# Mutating a minibinder against a mussel lectin domain

An isoleucine on a strand of the target lay at the centre of the site, touched by both helices of a 65-residue minibinder. The target was a C-type lectin domain-containing protein from Mytilus galloprovincialis. All structures and changes in binding described here came from computation, not experiment.

Target sequence: MCILHSDPFTYTVRTKSAPGWRFYITQERTGRCPVGFIFYKQLDLCYKFRPTVQVLDISCPFGELLRIDSDVKQNYIMKVTDDIGLVYDNSICIQGINTGDGWTYSDGTPMTYFRWGTGQPNKSSAKRLRIIRQSNYNWFITSDTKTCSYLCEYR

Starting binder: MKKLILKVEFFEKKNQKAVLSQLEHVLEIFNKPPSEEGKKRFMRMAKLILENNDAKAKVTLTLVN

Here is the predicted structure of the unmutated complex.
Amino acid sequence: MCILHSDPFTYTVRTKSAPGWRFYITQERTGRCPVGFIFYKQLDLCYKFRPTVQVLDISCPFGELLRIDSDVKQNYIMKVTDDIGLVYDNSICIQGINTGDGWTYSDGTPMTYFRWGTGQPNKSSAKRLRIIRQSNYNWFITSDTKTCSYLCEYR
Amino acid sequence: MKKLILKVEFFEKKNQKAVLSQLEHVLEIFNKPPSEEGKKRFMRMAKLILENNDAKAKVTLTLVN
């Protein structure tokens, strides 16, 4: 029945610190995205999930904090975090800076796509932006001392 | 003690390294051996990764004692 795999590769899982896990690391790399990033072809998107930190500690060694600028991109993020369960935290920080005169990405480009939760954006002095999964993946402003997981995007 | 075995049987050489790198990152997010529901979630993501990389492979994720 099964075609005995005749390809040269046999893999077992990469061991982490958990008992019974093993890692087998192949000779990496190359493709559309840097090593460790996931590719989503429809958006030509390379992204990587990052663990929970305080907003002020968000760091993308490669790429930048994820931008969500369309329903297609928002819906995909919801799919991978909700249906598939690839997520570290209920809060997911995304790119957005409240300048007082509007919201911009980190490069100053004005933001025009939003998915505000009820009562948002509120009048707080907070200047950063997050998705809250348990609030229908809607967007809320947030401050530097709150915590969130996040995604790094490589373009 | 449970072991997790990821087996990937590529039918073509195209994008093998990229697919494996992406699957590795997905496993790292779980941070522990997945439940049966977690295994199903992994397989859904593996299907998407293969599709997005135009790769053809059989992916098997097995929890063993």

That isoleucine, target I38, initially met binder Q22, H25 and M45. Each variant was compared with the reference, the best design up to that point. Mutations always refer to the binder.

## 1. Q16R/L27F

Binder Q16 had grazed target F9, and L27 had brushed target K16 and W21. The variant was predicted to bind more weakly. Neither new side chain found a lasting contact, and binder L4 left target W21 as the pose shifted. The larger residues may have fitted this edge poorly.

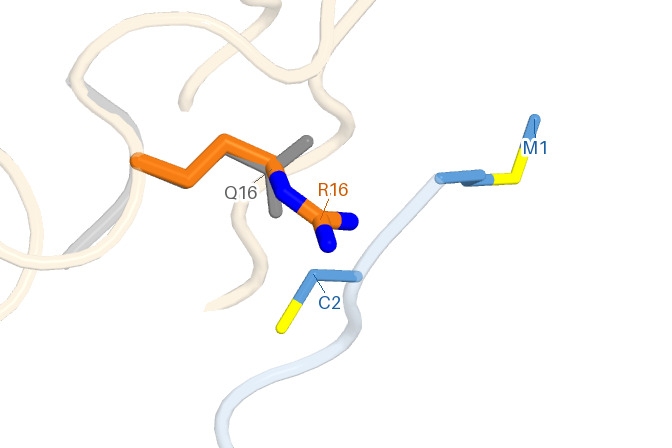
Q16R near target M1 and C2, with the old side chain gray (overlaid on the new pose), the new one orange and target residues blue. In every panel, a dashed line is a polar contact in that particular model; the text follows the consensus of the predictions, so the two can differ.

## 2. E24P/E28L/R41D

Binder E24 had formed a salt bridge with target R14, while E28 skimmed target K16 and R41 skimmed target D83, I84 and G85. Predicted affinity decreased sharply, and no reliable pose emerged. Proline probably disturbed the first helix while removing the salt bridge, and aspartate may have been repelled by target D83.

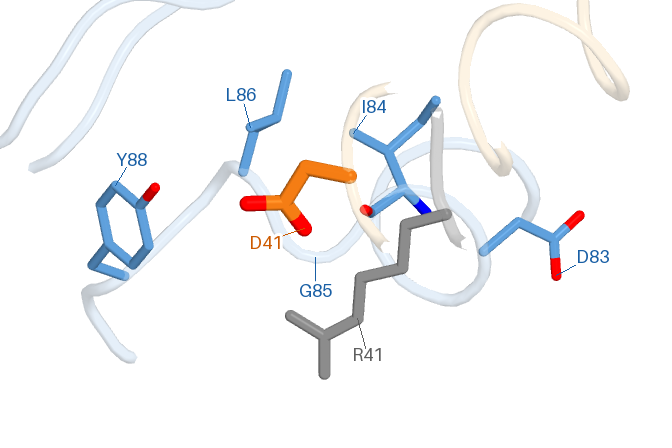
R41D beside target D83, I84 and G85.

## 3. Q22L/L48M

Binder Q22 had rested against target I38 and hydrogen-bonded to the target's F39 backbone; L48 had just reached target K79. This pair ranked far lower, with no dependable model of the complex. Leucine's side chain cannot form hydrogen bonds, a plausible cause, although L48M may have contributed.

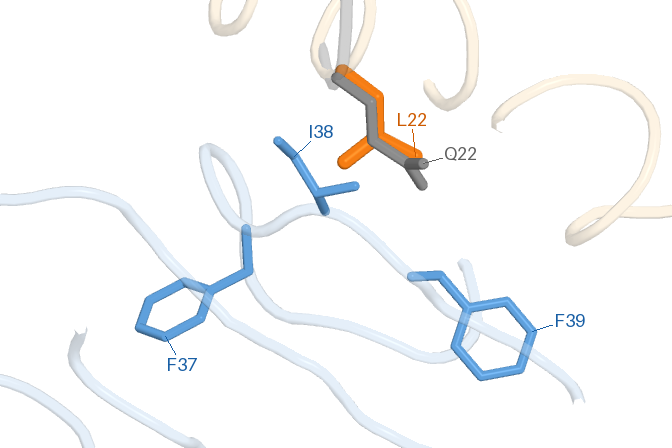
Q22L, overlaid on the reference pose, with target F37, I38 and F39.

## 4. F30Y/R41P/R44F

Binder F30 had no lasting contact, while R41 and R44 both lay lightly against target D83. The combination was predicted to be very harmful and left the pose uncertain. It removed positive charge near an acidic target residue and put proline into the second helix, either of which could have been costly.

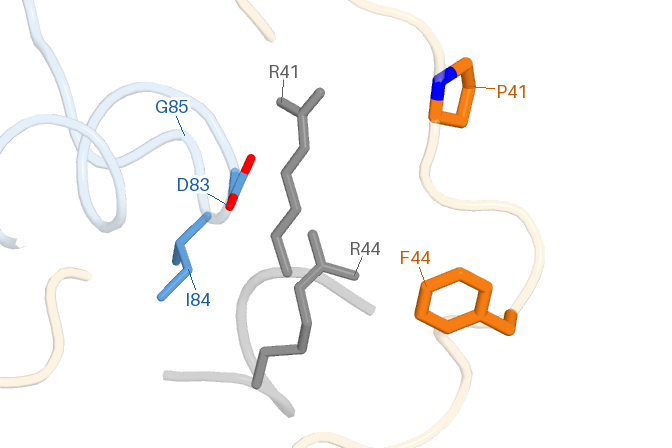
R44F and R41P, overlaid on the reference pose, near target D83, I84 and G85.

## 5. K3I/L4Q/L48T

Binder K3 had no regular partner, L4 leaned on target W21, and L48 grazed target K79. The variant ranked lower. Q4 hydrogen-bonded to target S17, while I3 and T48 held nothing steadily. In the shifted pose, binder V26 and F30 reached target I38 and I84, but M45 left target I38 and N52 stopped packing against target K41. The losses apparently outweighed the gains.

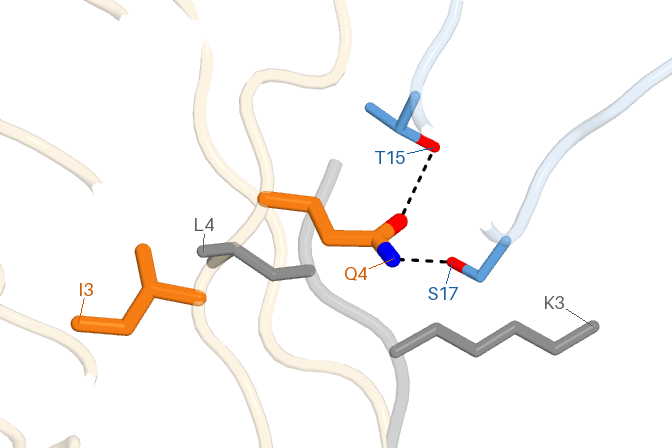
L4Q and K3I near target T15 and S17, with the old binder overlaid.

## 6. L20H/H25D

Binder L20 had made no consistent contact. H25 had nestled among target G36, I38, K48 and F49, hydrogen-bonding to the F49 backbone. Predicted affinity fell steeply, and the binder could not be placed with confidence. A short, charged aspartate probably could not replace the ring in this partly hydrophobic niche, though L20H was not tested separately.

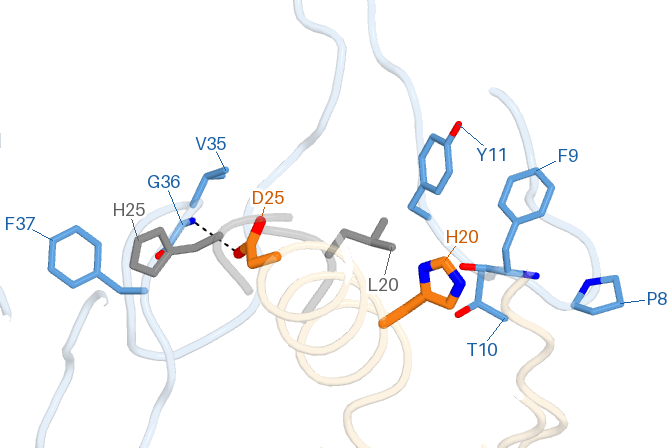
H25D and L20H with target F9, Y11, G36 and F37.

## 7. L4F/K32V/N52S

Binder L4 had packed against target W21, which K32 also brushed. N52 had lain along target F39, Y40 and K41, hydrogen-bonding to the K41 backbone. This variant was predicted to bind more tightly and became the reference.

S52 kept that packing and bonded to the backbones of both F39 and K41. F4 lightly met target R14 through K16, and V32 lightly met target D83 through G85. As the pose shifted, binder V26 gained target I38, F30 gained target I84, and N31 formed a backbone hydrogen bond with that same I84. Binder H25 lost its packing on target G36, and M45 on target I38. Closer engagement around I84 may have helped, but no single mutation could be credited.

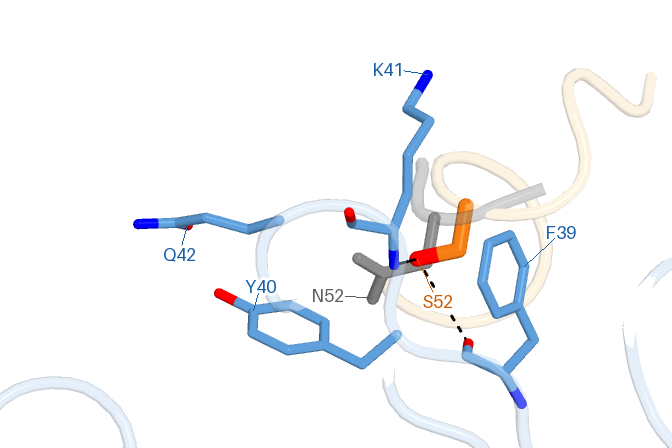
N52S beside target F39, Y40 and K41.

## 8. K14I/P33K

Neither binder loop residue had a stable partner in the new reference. The pair was predicted to be harmless, ranking about level, and was not kept. I14 grazed target E28, and K33 grazed target V87. Binder N31 lost its hydrogen bonds to target I84 and G85, while R41 gained one to the target's D83 backbone, perhaps an even trade.

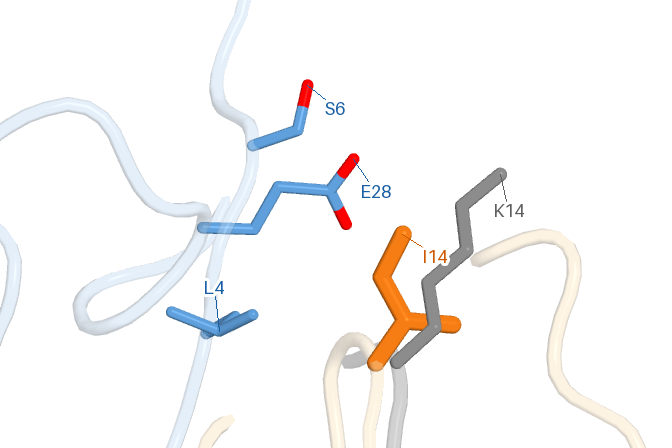
K14I near target L4, S6 and E28, with the old binder overlaid.

## 9. L6V/V8G/N53E

Binder L6 and V8 had skimmed the target between F9 and R14, and N53 had brushed target F39. The variant ranked much lower. V6 and G8 only grazed target T12, and E53 sat loosely by target G31 and F39. Binder I49 left target I38, and the salt bridge from binder D54 to target K41 broke. Smaller side chains, especially flexible glycine, may have loosened the binder's strand and thereby its fold.

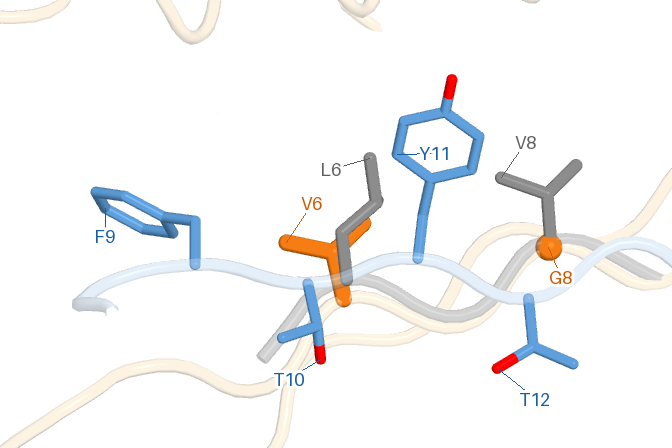
L6V and V8G near target F9, Y11 and T12, with the old binder overlaid.

## 10. K17E/S21A

Binder K17 had rested on target T30, and S21 had hydrogen-bonded to the target's G36 backbone. Predicted affinity was essentially unchanged, so the reference stayed. E17 still rested on T30, while A21 merely brushed target V35 and G36. Neither the positive charge nor the serine hydroxyl appeared essential.

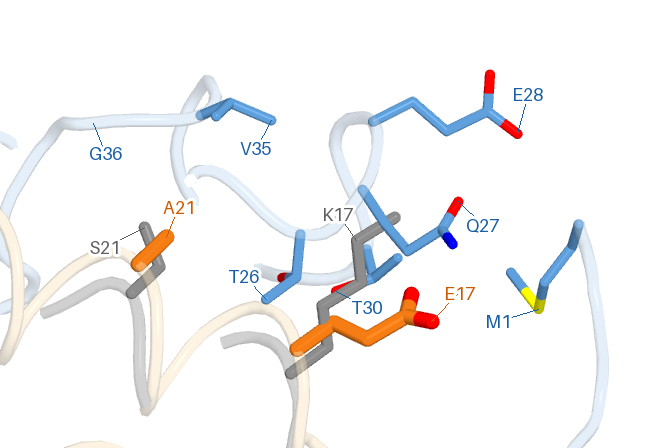
K17E and S21A with target E28, T30, V35 and G36.

## 11. F4N/Q22W/R44D

Binder F4 had skimmed target R14 through K16, Q22 had held target I38 and the F39 backbone, and R44 had formed a salt bridge with target D83. The variant was predicted to bind far more weakly and had no trustworthy pose. Tryptophan was probably too bulky to replace the glutamine, and aspartate would have turned attraction to D83 into repulsion.

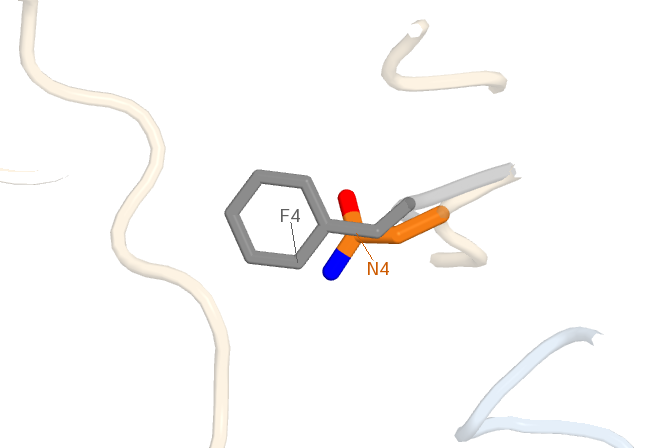
F4N, overlaid on the reference pose, with no target residue close enough to draw.

## 12. I5K/K14I

Binder I5 had lightly touched target V13, R14 and T15, while K14 had no regular partner. Predicted affinity increased, and this variant became the reference. The pose shifted, with K5 just reaching target I3 and I14 making no lasting contact. These sparse contacts did not explain the gain. K14I had also appeared in the neutral variant 8, which hinted at I5K without isolating it.

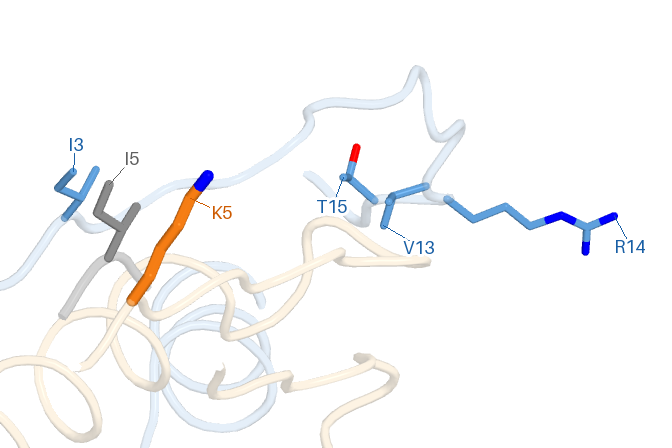
I5K with target I3, V13, R14 and T15.

## 13. L6P/E12D/N53F

Binder L6 now packed against target L4, E12 had no consistent contact, and N53 grazed target F39. Together the mutations were predicted to be severely harmful, and no convincing pose remained. Proline lacks a backbone NH and may have disrupted the binder's strand, although the other mutations could have shared the blame.

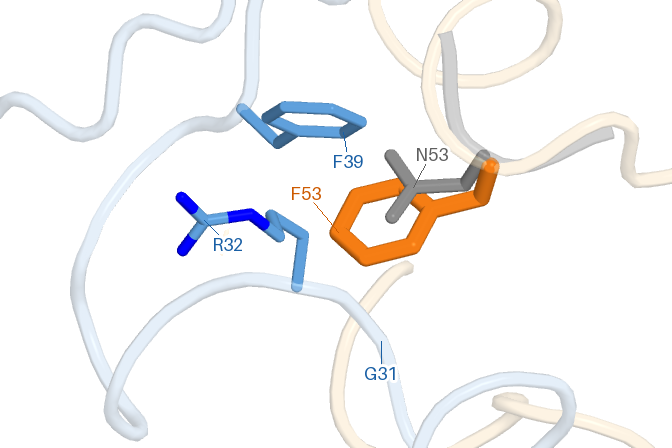
N53F, overlaid on the reference pose, near target G31, R32 and F39.

## 14. A18N/P33K

Binder A18 had brushed target T30 and G31, and P33 had no stable partner. The variant ranked lower. N18 packed against target G31 and hydrogen-bonded to the target's C33 backbone, while K33 grazed target V87. The exchange of N31 and R41 hydrogen bonds seen in neutral variant 8 recurred, so it hardly explained the decline. The larger asparagine may have nudged the first helix.

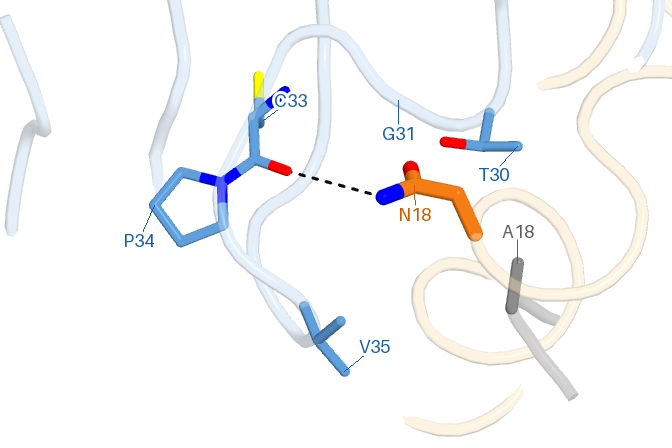
A18N beside target T30, G31 and C33.

## 15. K7R/Q22L/L48H

Binder K7 had leaned on target H5, and L48 had skimmed target Y40, Y76, K79 and V80. Q22 had packed against target F37 and I38 while bonding to the F39 backbone. Predicted affinity dropped greatly, with no credible pose. The result echoed variant 3 and suggested a need for glutamine's amide, though both variants also changed L48.

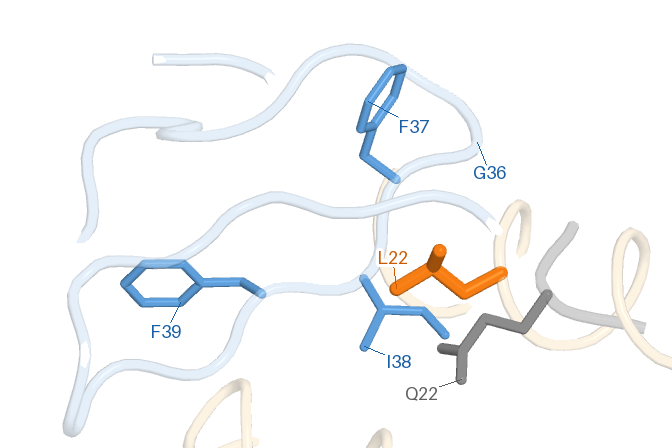
Q22L with target F37, I38 and F39.

## 16. F11L/N53D

Binder F11 had no lasting contact, and N53 lay at the edge of target F39. The pair was predicted to weaken binding. L11 grazed target W21, and D53 still brushed F39. Binder M45 gained target I84, but V26 lost target I38, possibly the more valuable hydrophobic contact.

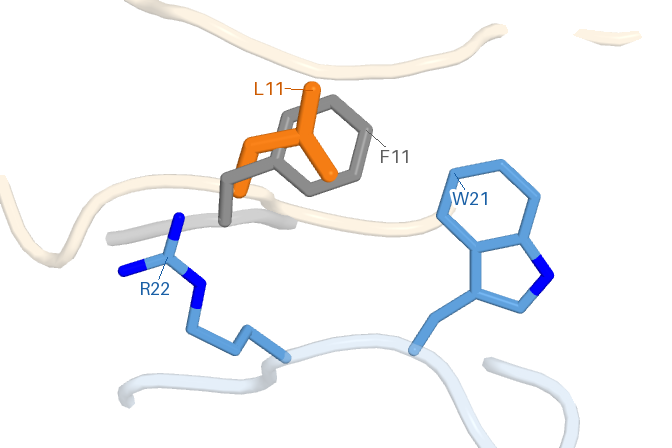
F11L near target W21 and R22, with the old binder overlaid.

## 17. L27E/F30D/S52Q

Binder L27 had packed against target C2, and F30 against target I84. S52 had hydrogen-bonded to the target's F39 and K41 backbones. The variant ranked far lower and could not be positioned reliably. Acids were probably poor partners for those nonpolar surfaces, and glutamine may have been too long for a spot that had accommodated asparagine and serine.

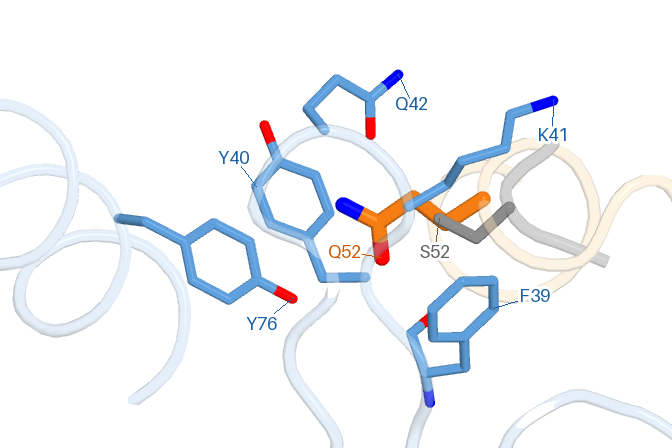
S52Q, overlaid on the reference pose, beside target F39, Y40 and K41.

## What the predictions favored

Variant 12 was the best overall. It carried L4F/I5K/K14I/K32V/N52S, ranked far higher than the starting design, and had a confidently modelled interface.

Final binder: MKKFKLKVEFFEKINQKAVLSQLEHVLEIFNVPPSEEGKKRFMRMAKLILESNDAKAKVTLTLVN

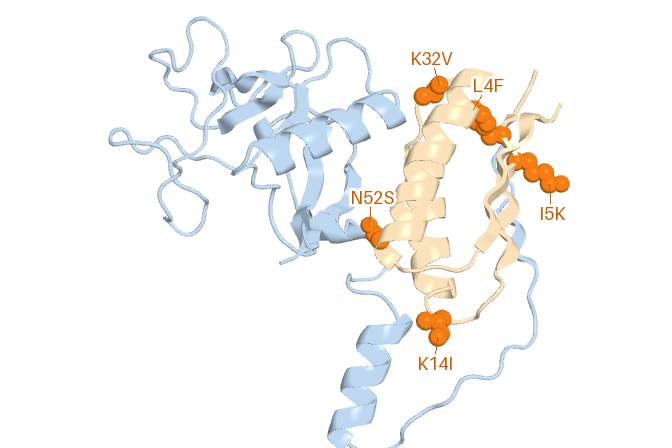
The final complex, with the target pale blue, the binder pale orange and side chains that differ from the start as orange spheres.

Because mutations always came in groups, preferences at single positions remained inferences. The predictions favored hydrophobic cover for target I38, F49, V80 and I84, supplied by binder V26, I29, F30, V32, M45 and I49. They also favored polar side chains able to reach the target's backbone: binder Q22 at F39, H25 at F49, and a small S52 at F39 and K41. Complementary charges bordered this core, with binder R44 paired to target D83 and binder D54 to target K41. Binder positions 17 and 21 appeared more forgiving.

The predictions argued against proline in the binder's helices or strand, glycine in that strand, acids facing target D83 or hydrophobic patches, and leucine or tryptophan in place of binder Q22.